# Side-chain replacements in a nanobody against a transporter-associated domain

The target is a transporter-associated domain-containing protein from Verrucomicrobiota, and the sequence used may be just one domain of it.

Target sequence: MDNIMAELVGDIHDEFDEEEETDFLRINQEEFVVEGGLSLNELSDHEPAIDLESGEVSTIGGYIVQQLGHLPDPGEKIEVEGFEAIVTSTDGRRIEQLRFVKLPEEVQEDHEVEAS

Starting nanobody sequence: QVQLQESGGGLVQAGGSLRLSCAASGNLFGVYYMGWYRQAPGKERELVAGINNEGSTYYADSVKGRFTISRDNAKNTVYLQMNSLKPEDTAVYYCAVIQLVTPRSSRPRIYWGQGTQVTVSS

Folding the sequences together gives this model.
Amino acid sequence: MDNIMAELVGDIHDEFDEEEETDFLRINQEEFVVEGGLSLNELSDHEPAIDLESGEVSTIGGYIVQQLGHLPDPGEKIEVEGFEAIVTSTDGRRIEQLRFVKLPEEVQEDHEVEAS
Amino acid sequence: QVQLQESGGGLVQAGGSLRLSCAASGNLFGVYYMGWYRQAPGKERELVAGINNEGSTYYADSVKGRFTISRDNAKNTVYLQMNSLKPEDTAVYYCAVIQLVTPRSSRPRIYWGQGTQVTVSS
């Protein structure tokens, strides 16, 4: 017990465990937060379910602005690859931060053709 | 800049209960999520339960129905009520706080407590 506890404490201290600042932070299995300047490639490295391409933008914030056609206000949302992307912060010129929440898997209600 | 103080760990018999507390202090602007993680010997740290600033909760499958997370906003304190404890719940439990933004940064941050030992004997 003590030996294992000392090893865990050591790992914590080695990682600046009191504070970690990052461009990508996973909250739980369904939710994560990203800085708007995170590259699309790096986003896909962290969350392989999201694989985005654009010839004109290289960041997730830029991609969202391109999809919306305007700079969104905080609180605006867009669906991206099975996630809801929620704009949490902007600086008036670009998206600073986004929160991604995994959408529920599609509920099979005899699909879209039941009534036909 | 956020300080976390855990308490409430200890030794308990299987089937027993413990209540962990975590008081947060310091610069709490932009705090979104408070939660409990645990790390057992030889295992990776795992999220056990969390609560966001709207009161929505998350539980790992292994603790659903046995553990309840709650918070007291006036005290900036989160609690983990652990019932029906099992030997496999033995771990160091860490409080964590996720801060999304501050006036000076849009980078998300996570703060960790020092941890509190929970030992469940059979």

Residues are numbered sequentially along each chain, without an antibody numbering scheme. All structures and binding effects described here are inferred by computation, not observed.

The starting design sits against acidic strands of the target, mainly through its third binding loop, CDR3. The backbones of binder Pro108 and Ile110 hydrogen-bond to those of target Thr22 and Glu20, while the backbones of Leu100 and Ser106 bond to target Gln97. Binder Arg107 forms a salt bridge with target Asp23, and Arg109 with Glu19 and Glu21. The nanobody also covers a hydrophobic patch of target Leu25, Ile27 and Val33, using Tyr32 and Tyr33 from CDR1 and Ile98, Leu100, Pro108 and Ile110 from CDR3. Binder Leu47 and Tyr58 rest on target Asn28.

Every replacement is in the nanobody. Each variant is made from the running best, initially the starting design, and compared with it.

## Ser105 to Gln, Tyr111 to Asp

The prediction for Ser105 to Gln with Tyr111 to Asp is impaired binding. Ser105 only grazes target Glu21 and Tyr111 lies against Glu19, but neither successor keeps a steady contact. Binder Arg109 also loses its salt bridges, although Tyr37 gains a hydrogen bond to the backbone of target Ile27. A carboxylate so near Glu19 may be repelled. The starting design remains the running best.

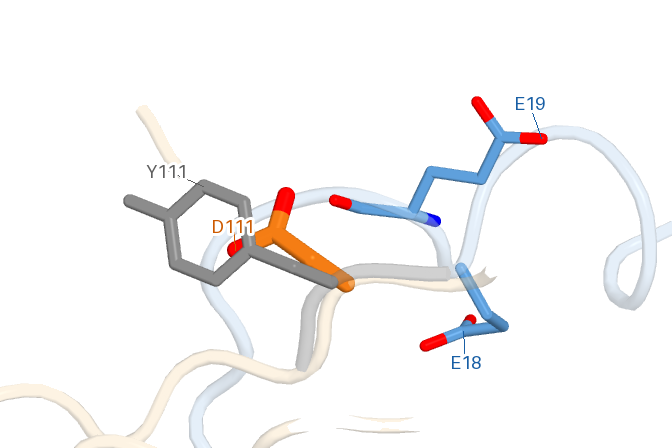
Tyr111 to Asp beside target Glu18 and Glu19, with the old side chain gray, the new one orange and target residues blue. Here and below, any dashes link polar atoms that lie close in one sampled model; only those that persist from model to model count as bonds in the text.

## Tyr32 to Asn, Pro108 to Phe, Arg109 to Trp, Ile110 to Tyr

Introducing these four replacements is expected to lower binding greatly. No reliable pose emerges, so the new contacts are unknown. Three consecutive CDR3 positions become aromatic where the loop runs closely along target Glu20 to Thr22, and crowding there is plausible. Asn32 also lacks the ring that lay on target Ile27. The variant is dropped.

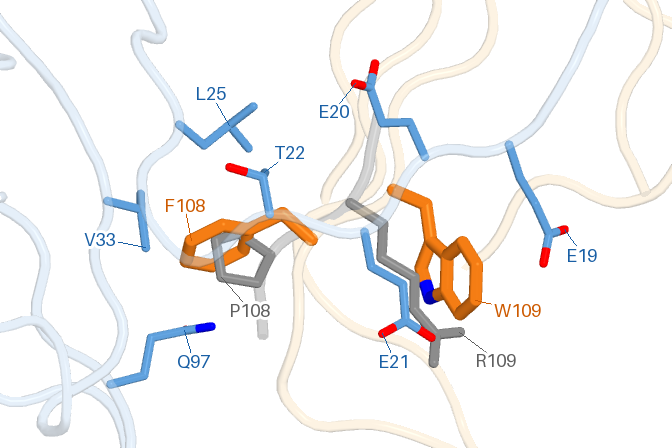
Pro108 to Phe and Arg109 to Trp near target Glu19 to Thr22, Leu25 and Val33.

## Tyr58 to His, Ser105 to Phe, Ser106 to Leu, Arg107 to Lys

The complex bearing these replacements is likely far looser than with the running best, and its arrangement is uncertain. Ser106 lay against target Glu96, a polar neighbor that may suit leucine poorly. Lysine keeps the charge that Arg107 offered target Asp23, but lacks its broad guanidinium group. No single cause can be isolated, and nothing is kept.

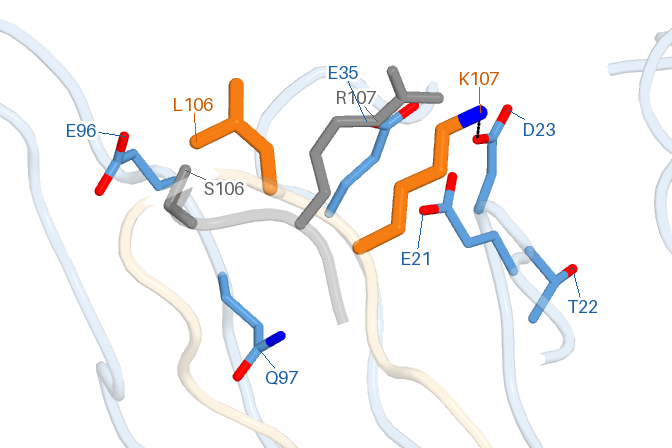
Arg107 to Lys and Ser106 to Leu near target Asp23, Glu35, Glu96 and Gln97.

## Tyr58 to Asp, Arg109 to Thr

The computed result for Tyr58 to Asp with Arg109 to Thr is improved binding. In CDR2, Asp58 keeps the contact with target Asn28 and adds a hydrogen bond, a natural pairing of carboxylate and amide. Thr109 still lies against target Glu19 and Glu21, without the salt bridges. Those bridges therefore seem dispensable, perhaps because exposed ion pairs gain little over hydration. Neither replacement can take sole credit.

Both are carried forward. In this new running best, binder Ser105 hydrogen-bonds to target Glu21.

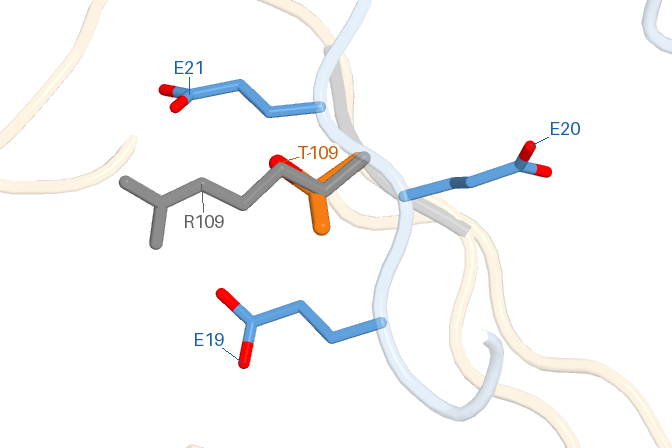
Arg109 to Thr beside target Glu19, Glu20 and Glu21.

## Tyr33 to Ser, Leu100 to Lys, Ser105 to Asn, Arg107 to Val

Making these replacements is predicted to lower binding sharply, leaving no dependable pose. Serine removes the ring that covered target Ile27, lysine brings a charge toward hydrophobic Val33, and valine cannot form the salt bridge with Asp23. Any of these could matter, and the running best stands.

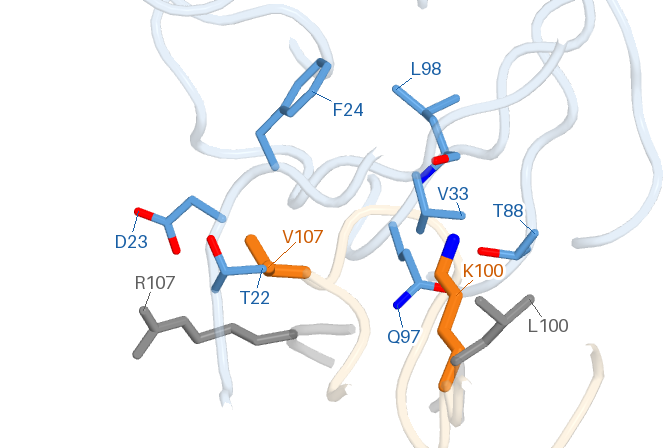
Arg107 to Val and Leu100 to Lys, laid onto the earlier design's pose, near target Asp23, Val33 and Gln97.

## Asn52 to Asp, Asp58 to Ile, Ser106 to Lys, Arg107 to Gly

With this set, the complex is likely much looser, and the nanobody cannot be placed with confidence. Asn52 had no steady contact to lose. Ile58, however, cannot hydrogen-bond to target Asn28 through its side chain, and Gly107 gives up the salt bridge with Asp23. A lysine next door evidently does not rescue the combination, which is set aside.

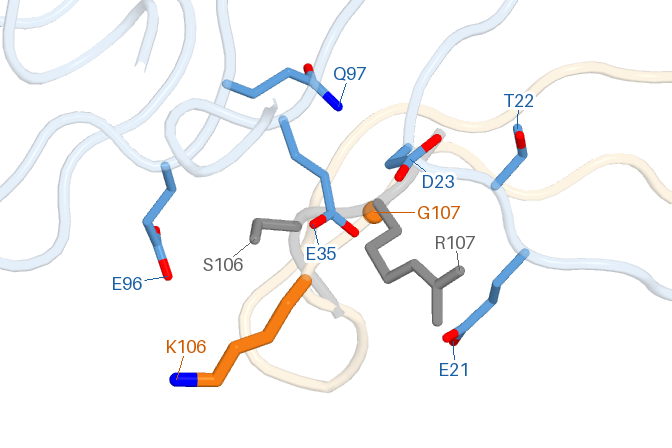
Arg107 to Gly and Ser106 to Lys near target Asp23, Glu35 and Glu96.

## Ser105 to Ile, Ile110 to Phe

The prediction for Ser105 to Ile with Ile110 to Phe is severely impaired binding. The nanobody adopts a different pose. Phe110 lies on target Leu25 and Val33 without the backbone bond to Glu20, while Ile105, lacking the hydroxyl that bonded to Glu21, brushes Pro74 and Thr88. The larger ring may fit the hydrophobic patch only at the cost of backbone pairing, though either replacement could drive the shift. Neither is retained.

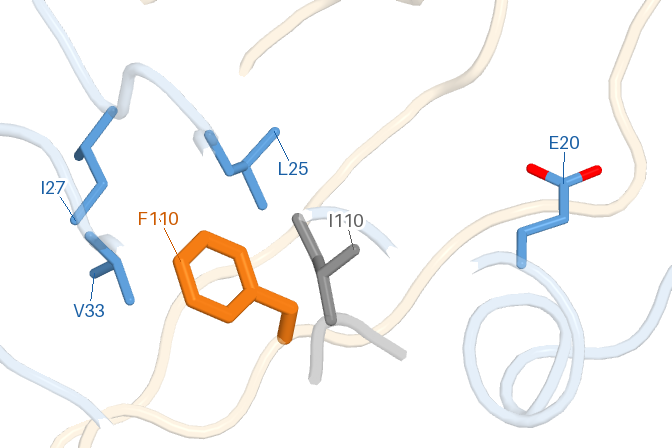
Ile110 to Phe among target Glu20, Leu25, Ile27 and Val33.

## Val101 to Gly, Ser105 to Ala

Introducing Val101 to Gly and Ser105 to Ala is expected to lower binding greatly. Ala105 loses the hydrogen bond to target Glu21 and only skims it. Val101 made just slight contact with target Ser89 and Gln97, yet in this variant its neighbor Leu100 loses the backbone bond to Gln97. Glycine may loosen the loop, which would let a nearly noncontacting position matter. The running best is unchanged.

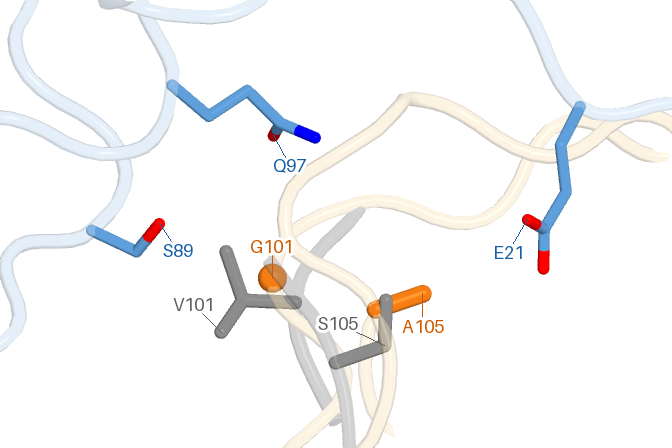
Val101 to Gly and Ser105 to Ala near target Glu21, Ser89 and Gln97.

## Asp58 to Glu, Arg107 to Tyr, Pro108 to Phe, Ile110 to Leu

The complex carrying these four is likely far looser, with no trustworthy pose. The replacements at 58 and 110 are chemically modest. The others remove the charge facing target Asp23 and put a large ring where a compact proline fitted against Leu25 and Val33. These are plausible but unproven causes, and the variant is discarded.

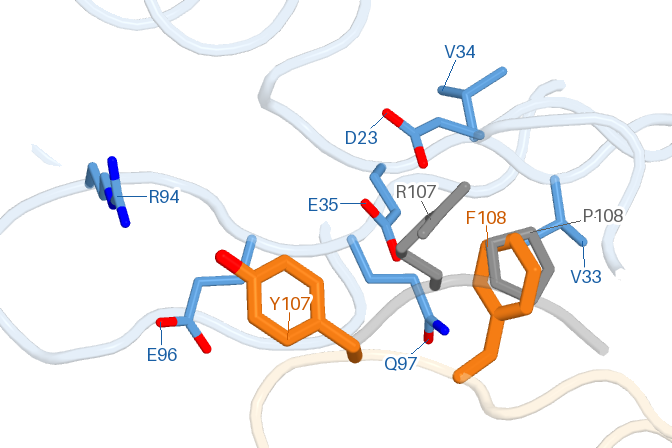
Pro108 to Phe and Arg107 to Tyr near target Asp23, Val33, Glu35 and Gln97.

## Tyr32 to Ala, Leu100 to Asp, Ser106 to His, Thr109 to Leu

The computed result for this combination is greatly impaired binding, and the pose is unresolved. Tyr32 lay on target Ile27 and hydrogen-bonded to Glu31 and Arg99, roles that alanine is ill equipped to fill. Asp100 also swaps the hydrocarbon that met target Val33 for a charge, probably costly to bury. None of the four is carried forward.

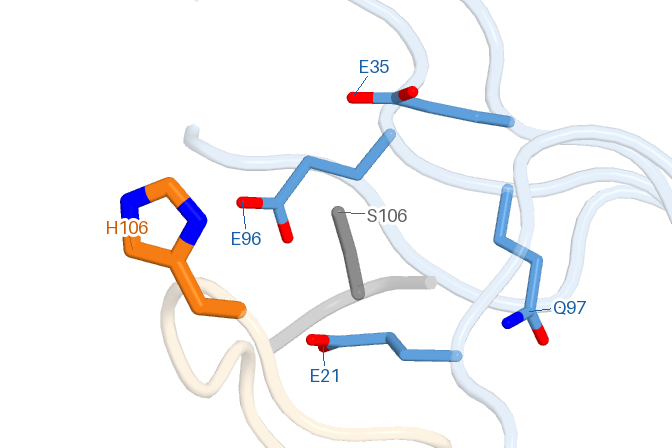
Ser106 to His, laid onto the earlier design's pose, near target Glu35, Glu96 and Gln97.

## Asp58 to Glu, Ser106 to Gly

Introducing Asp58 to Glu and Ser106 to Gly is predicted to lower binding steeply. No convincing pose is found. An extra methylene could misplace the carboxylate that bonded to target Asn28, and glycine could loosen the backbone that bonded to Gln97. The old contacts alone do not explain so large an effect from such small changes. The running best stays.

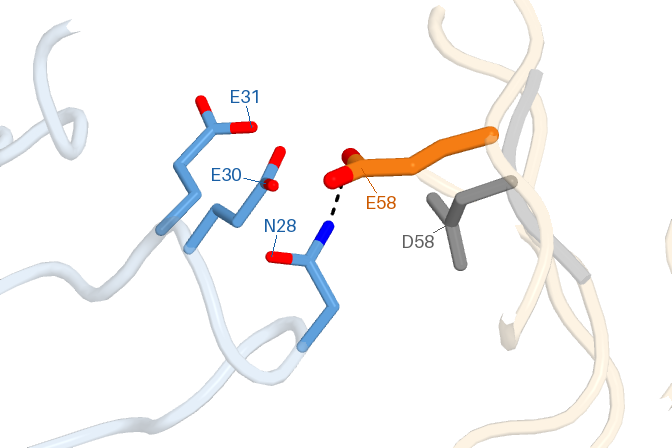
Asp58 to Glu near target Asn28, Glu30 and Glu31.

## Leu100 to Gln, Ser105 to Pro, Ser106 to Val, Tyr111 to Phe

The complex with these replacements is likely much looser, and its geometry is undetermined. Gln100 offers a polar amide to target Val33. Pro105 removes the hydroxyl that met Glu21 and, together with branched Val106, may reshape the loop near Gln97. Phe111 keeps the ring that lay on Glu19, but its own effect is hidden. The set is dropped.

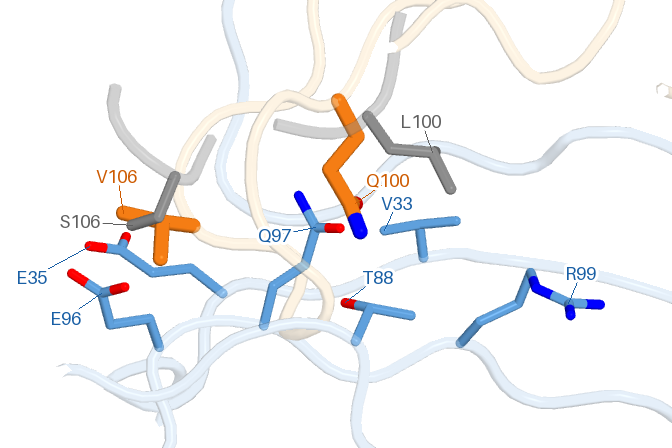
Ser106 to Val and Leu100 to Gln, laid onto the earlier design's pose, near target Val33, Glu96 and Gln97.

## Tyr33 to Gly, Pro108 to Ala

The prediction for Tyr33 to Gly with Pro108 to Ala is heavily impaired binding, without a settled pose. Both remove material from over the hydrophobic patch, at target Ile27 and at Leu25 and Val33 respectively. Alanine also lacks proline's backbone restraint, which may prepare CDR3 to pair with target Thr22. Neither is kept.

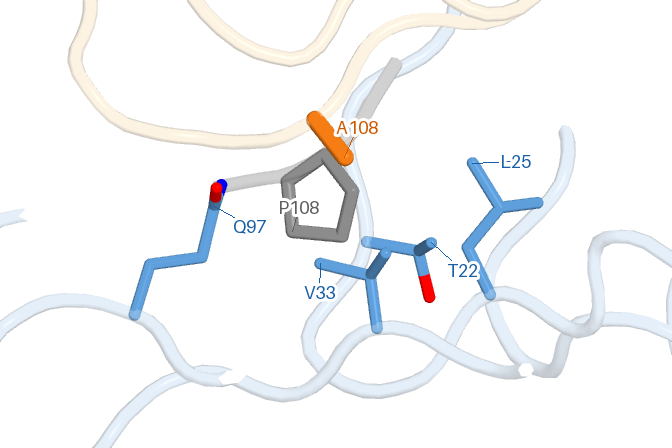
Pro108 to Ala beside target Thr22, Leu25 and Val33.

## Tyr33 to Phe, Ser105 to Ala, Pro108 to Val, Thr109 to Ser

Making these four replacements is expected to lower binding greatly, and no reliable pose results. Phe33 remains aromatic and Val108 hydrophobic, so general chemical character seems insufficient. Losing the proline's shape, or the bond from Ser105 to target Glu21, could be responsible. The running best holds.

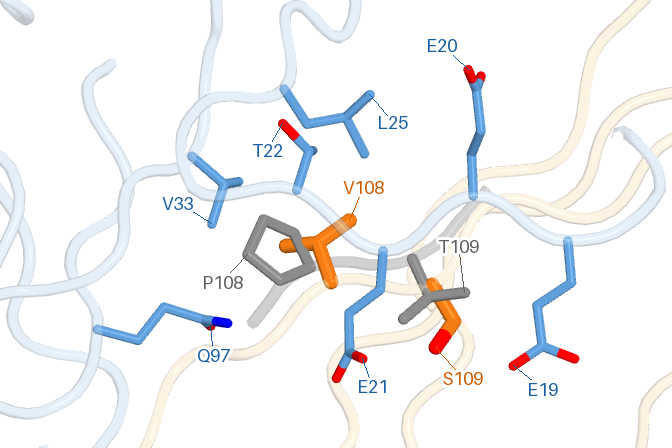
Pro108 to Val and Thr109 to Ser, laid onto the earlier design's pose, near target Glu21, Thr22, Leu25 and Val33.

## Tyr32 to Glu, Arg107 to Tyr

The complex bearing Tyr32 to Glu and Arg107 to Tyr is likely far looser, with no well-defined pose. One replacement adds a negative charge where Tyr32 bonded to target Glu31. The other removes a positive charge from among Glu21, Asp23 and Glu35. Both plausibly worsen the electrostatic match, and the pair is set aside.

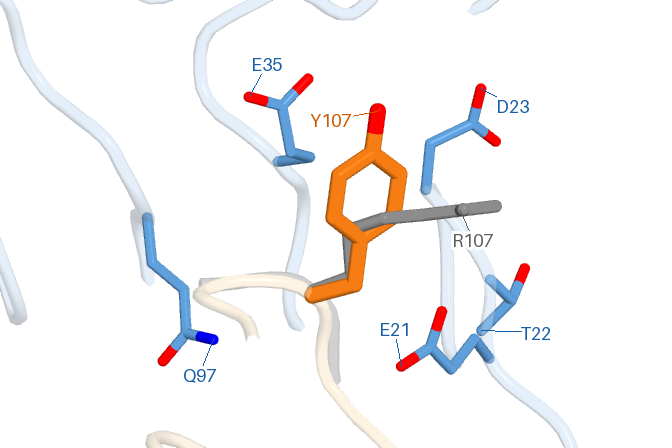
Arg107 to Tyr among target Glu21, Thr22, Asp23 and Glu35.

## Gly30 to Asn, Tyr33 to His, Val101 to Thr, Ile110 to Leu

The computed result for these four replacements is improved binding. His33 keeps a ring against target Ile27, and Thr101, shaped much like valine, still brushes Ser89 and Gln97. Leu110 retains the backbone bond to target Glu20 and the contact with Leu25, though it no longer rests against Glu20. Position 30 makes no steady contact before or after.

These contacts do not account for the gain, which may involve loop conformation. All four replacements enter the running best.

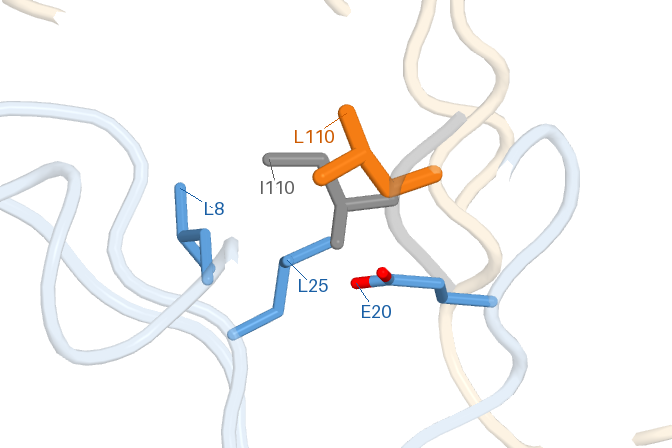
Ile110 to Leu beside target Leu8, Glu20 and Leu25.

## Leu100 to Tyr, Pro108 to Asp

Introducing Leu100 to Tyr and Pro108 to Asp is predicted to lower binding sharply, leaving the pose uncertain. Both original residues lay on target Val33. Tyrosine may be too bulky there, while aspartate trades a rigid nonpolar ring for a charge beside target Leu25. Neither is adopted.

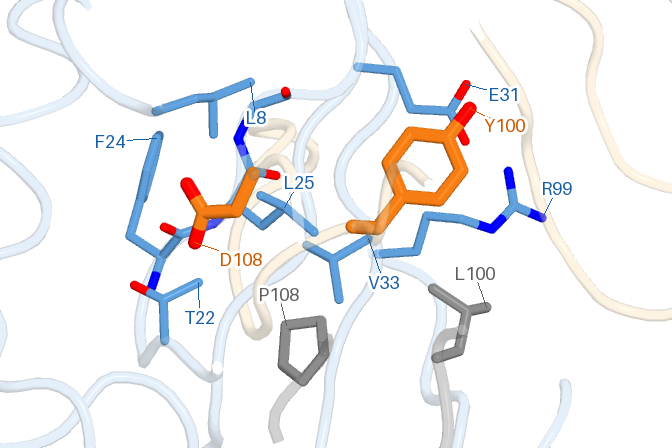
Pro108 to Asp and Leu100 to Tyr, laid onto the earlier design's pose, near target Thr22, Leu25 and Val33.

## Tyr32 to Leu, Leu100 to Gly

The complex bearing Tyr32 to Leu and Leu100 to Gly is likely much looser, and no credible pose is obtained. Leucine might still cover target Ile27, but has no hydroxyl for Glu31 and Arg99. Glycine leaves no side chain to meet Val33. The running best is retained.

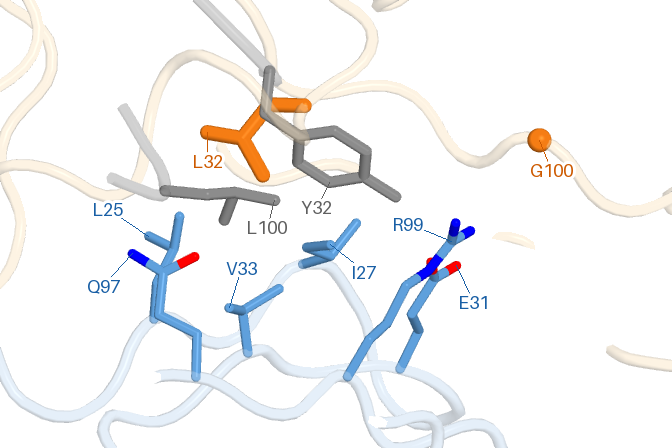
Tyr32 to Leu and Leu100 to Gly near target Ile27, Glu31, Val33 and Arg99.

## The final design

The best design overall combines Gly30 to Asn, Tyr33 to His, Tyr58 to Asp, Val101 to Thr, Arg109 to Thr and Ile110 to Leu. It is predicted to bind far better than the starting design, with moderate confidence in the interface. In this complex, framework Trp112 also lies against target Val9 and Glu18, extending the backbone pairing to Glu18.

Final nanobody sequence: QVQLQESGGGLVQAGGSLRLSCAASGNLFNVYHMGWYRQAPGKERELVAGINNEGSTDYADSVKGRFTISRDNAKNTVYLQMNSLKPEDTAVYYCAVIQLTTPRSSRPTLYWGQGTQVTVSS

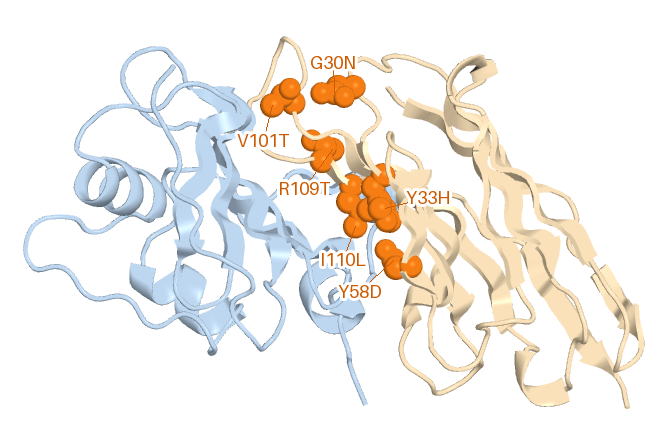
The whole final complex, target pale blue and binder pale orange, with side chains that differ from the start as orange spheres.

## What this target wants from a binder

The predictions favor a CDR3 whose backbone pairs with target Glu18, Glu20 and Thr22 and also bonds to Gln97. Over target Leu25, Ile27 and Val33, they favor compact hydrophobic side chains (binder Ile98, Leu100, Pro108, and leucine or isoleucine at 110), together with Tyr32 and a ring such as histidine at 33.

The favored polar partners are specific: binder Tyr32 for target Glu31 and Arg99, Asp58 for Asn28, Ser105 for Glu21, and Arg107 for Asp23. Serine is favored at 106, beside target Glu96. Despite the acidic surface, neutral threonine serves at 109.

The predictions discourage glycine in the contacting parts of the loops, charges or added bulk over the hydrophobic patch, and a carboxylate at 111. Every variant altering position 32, 100, 105, 106, 107 or 108 fares worse. Because replacements always come in groups, these preferences are inferences from combinations, and no position is tested alone.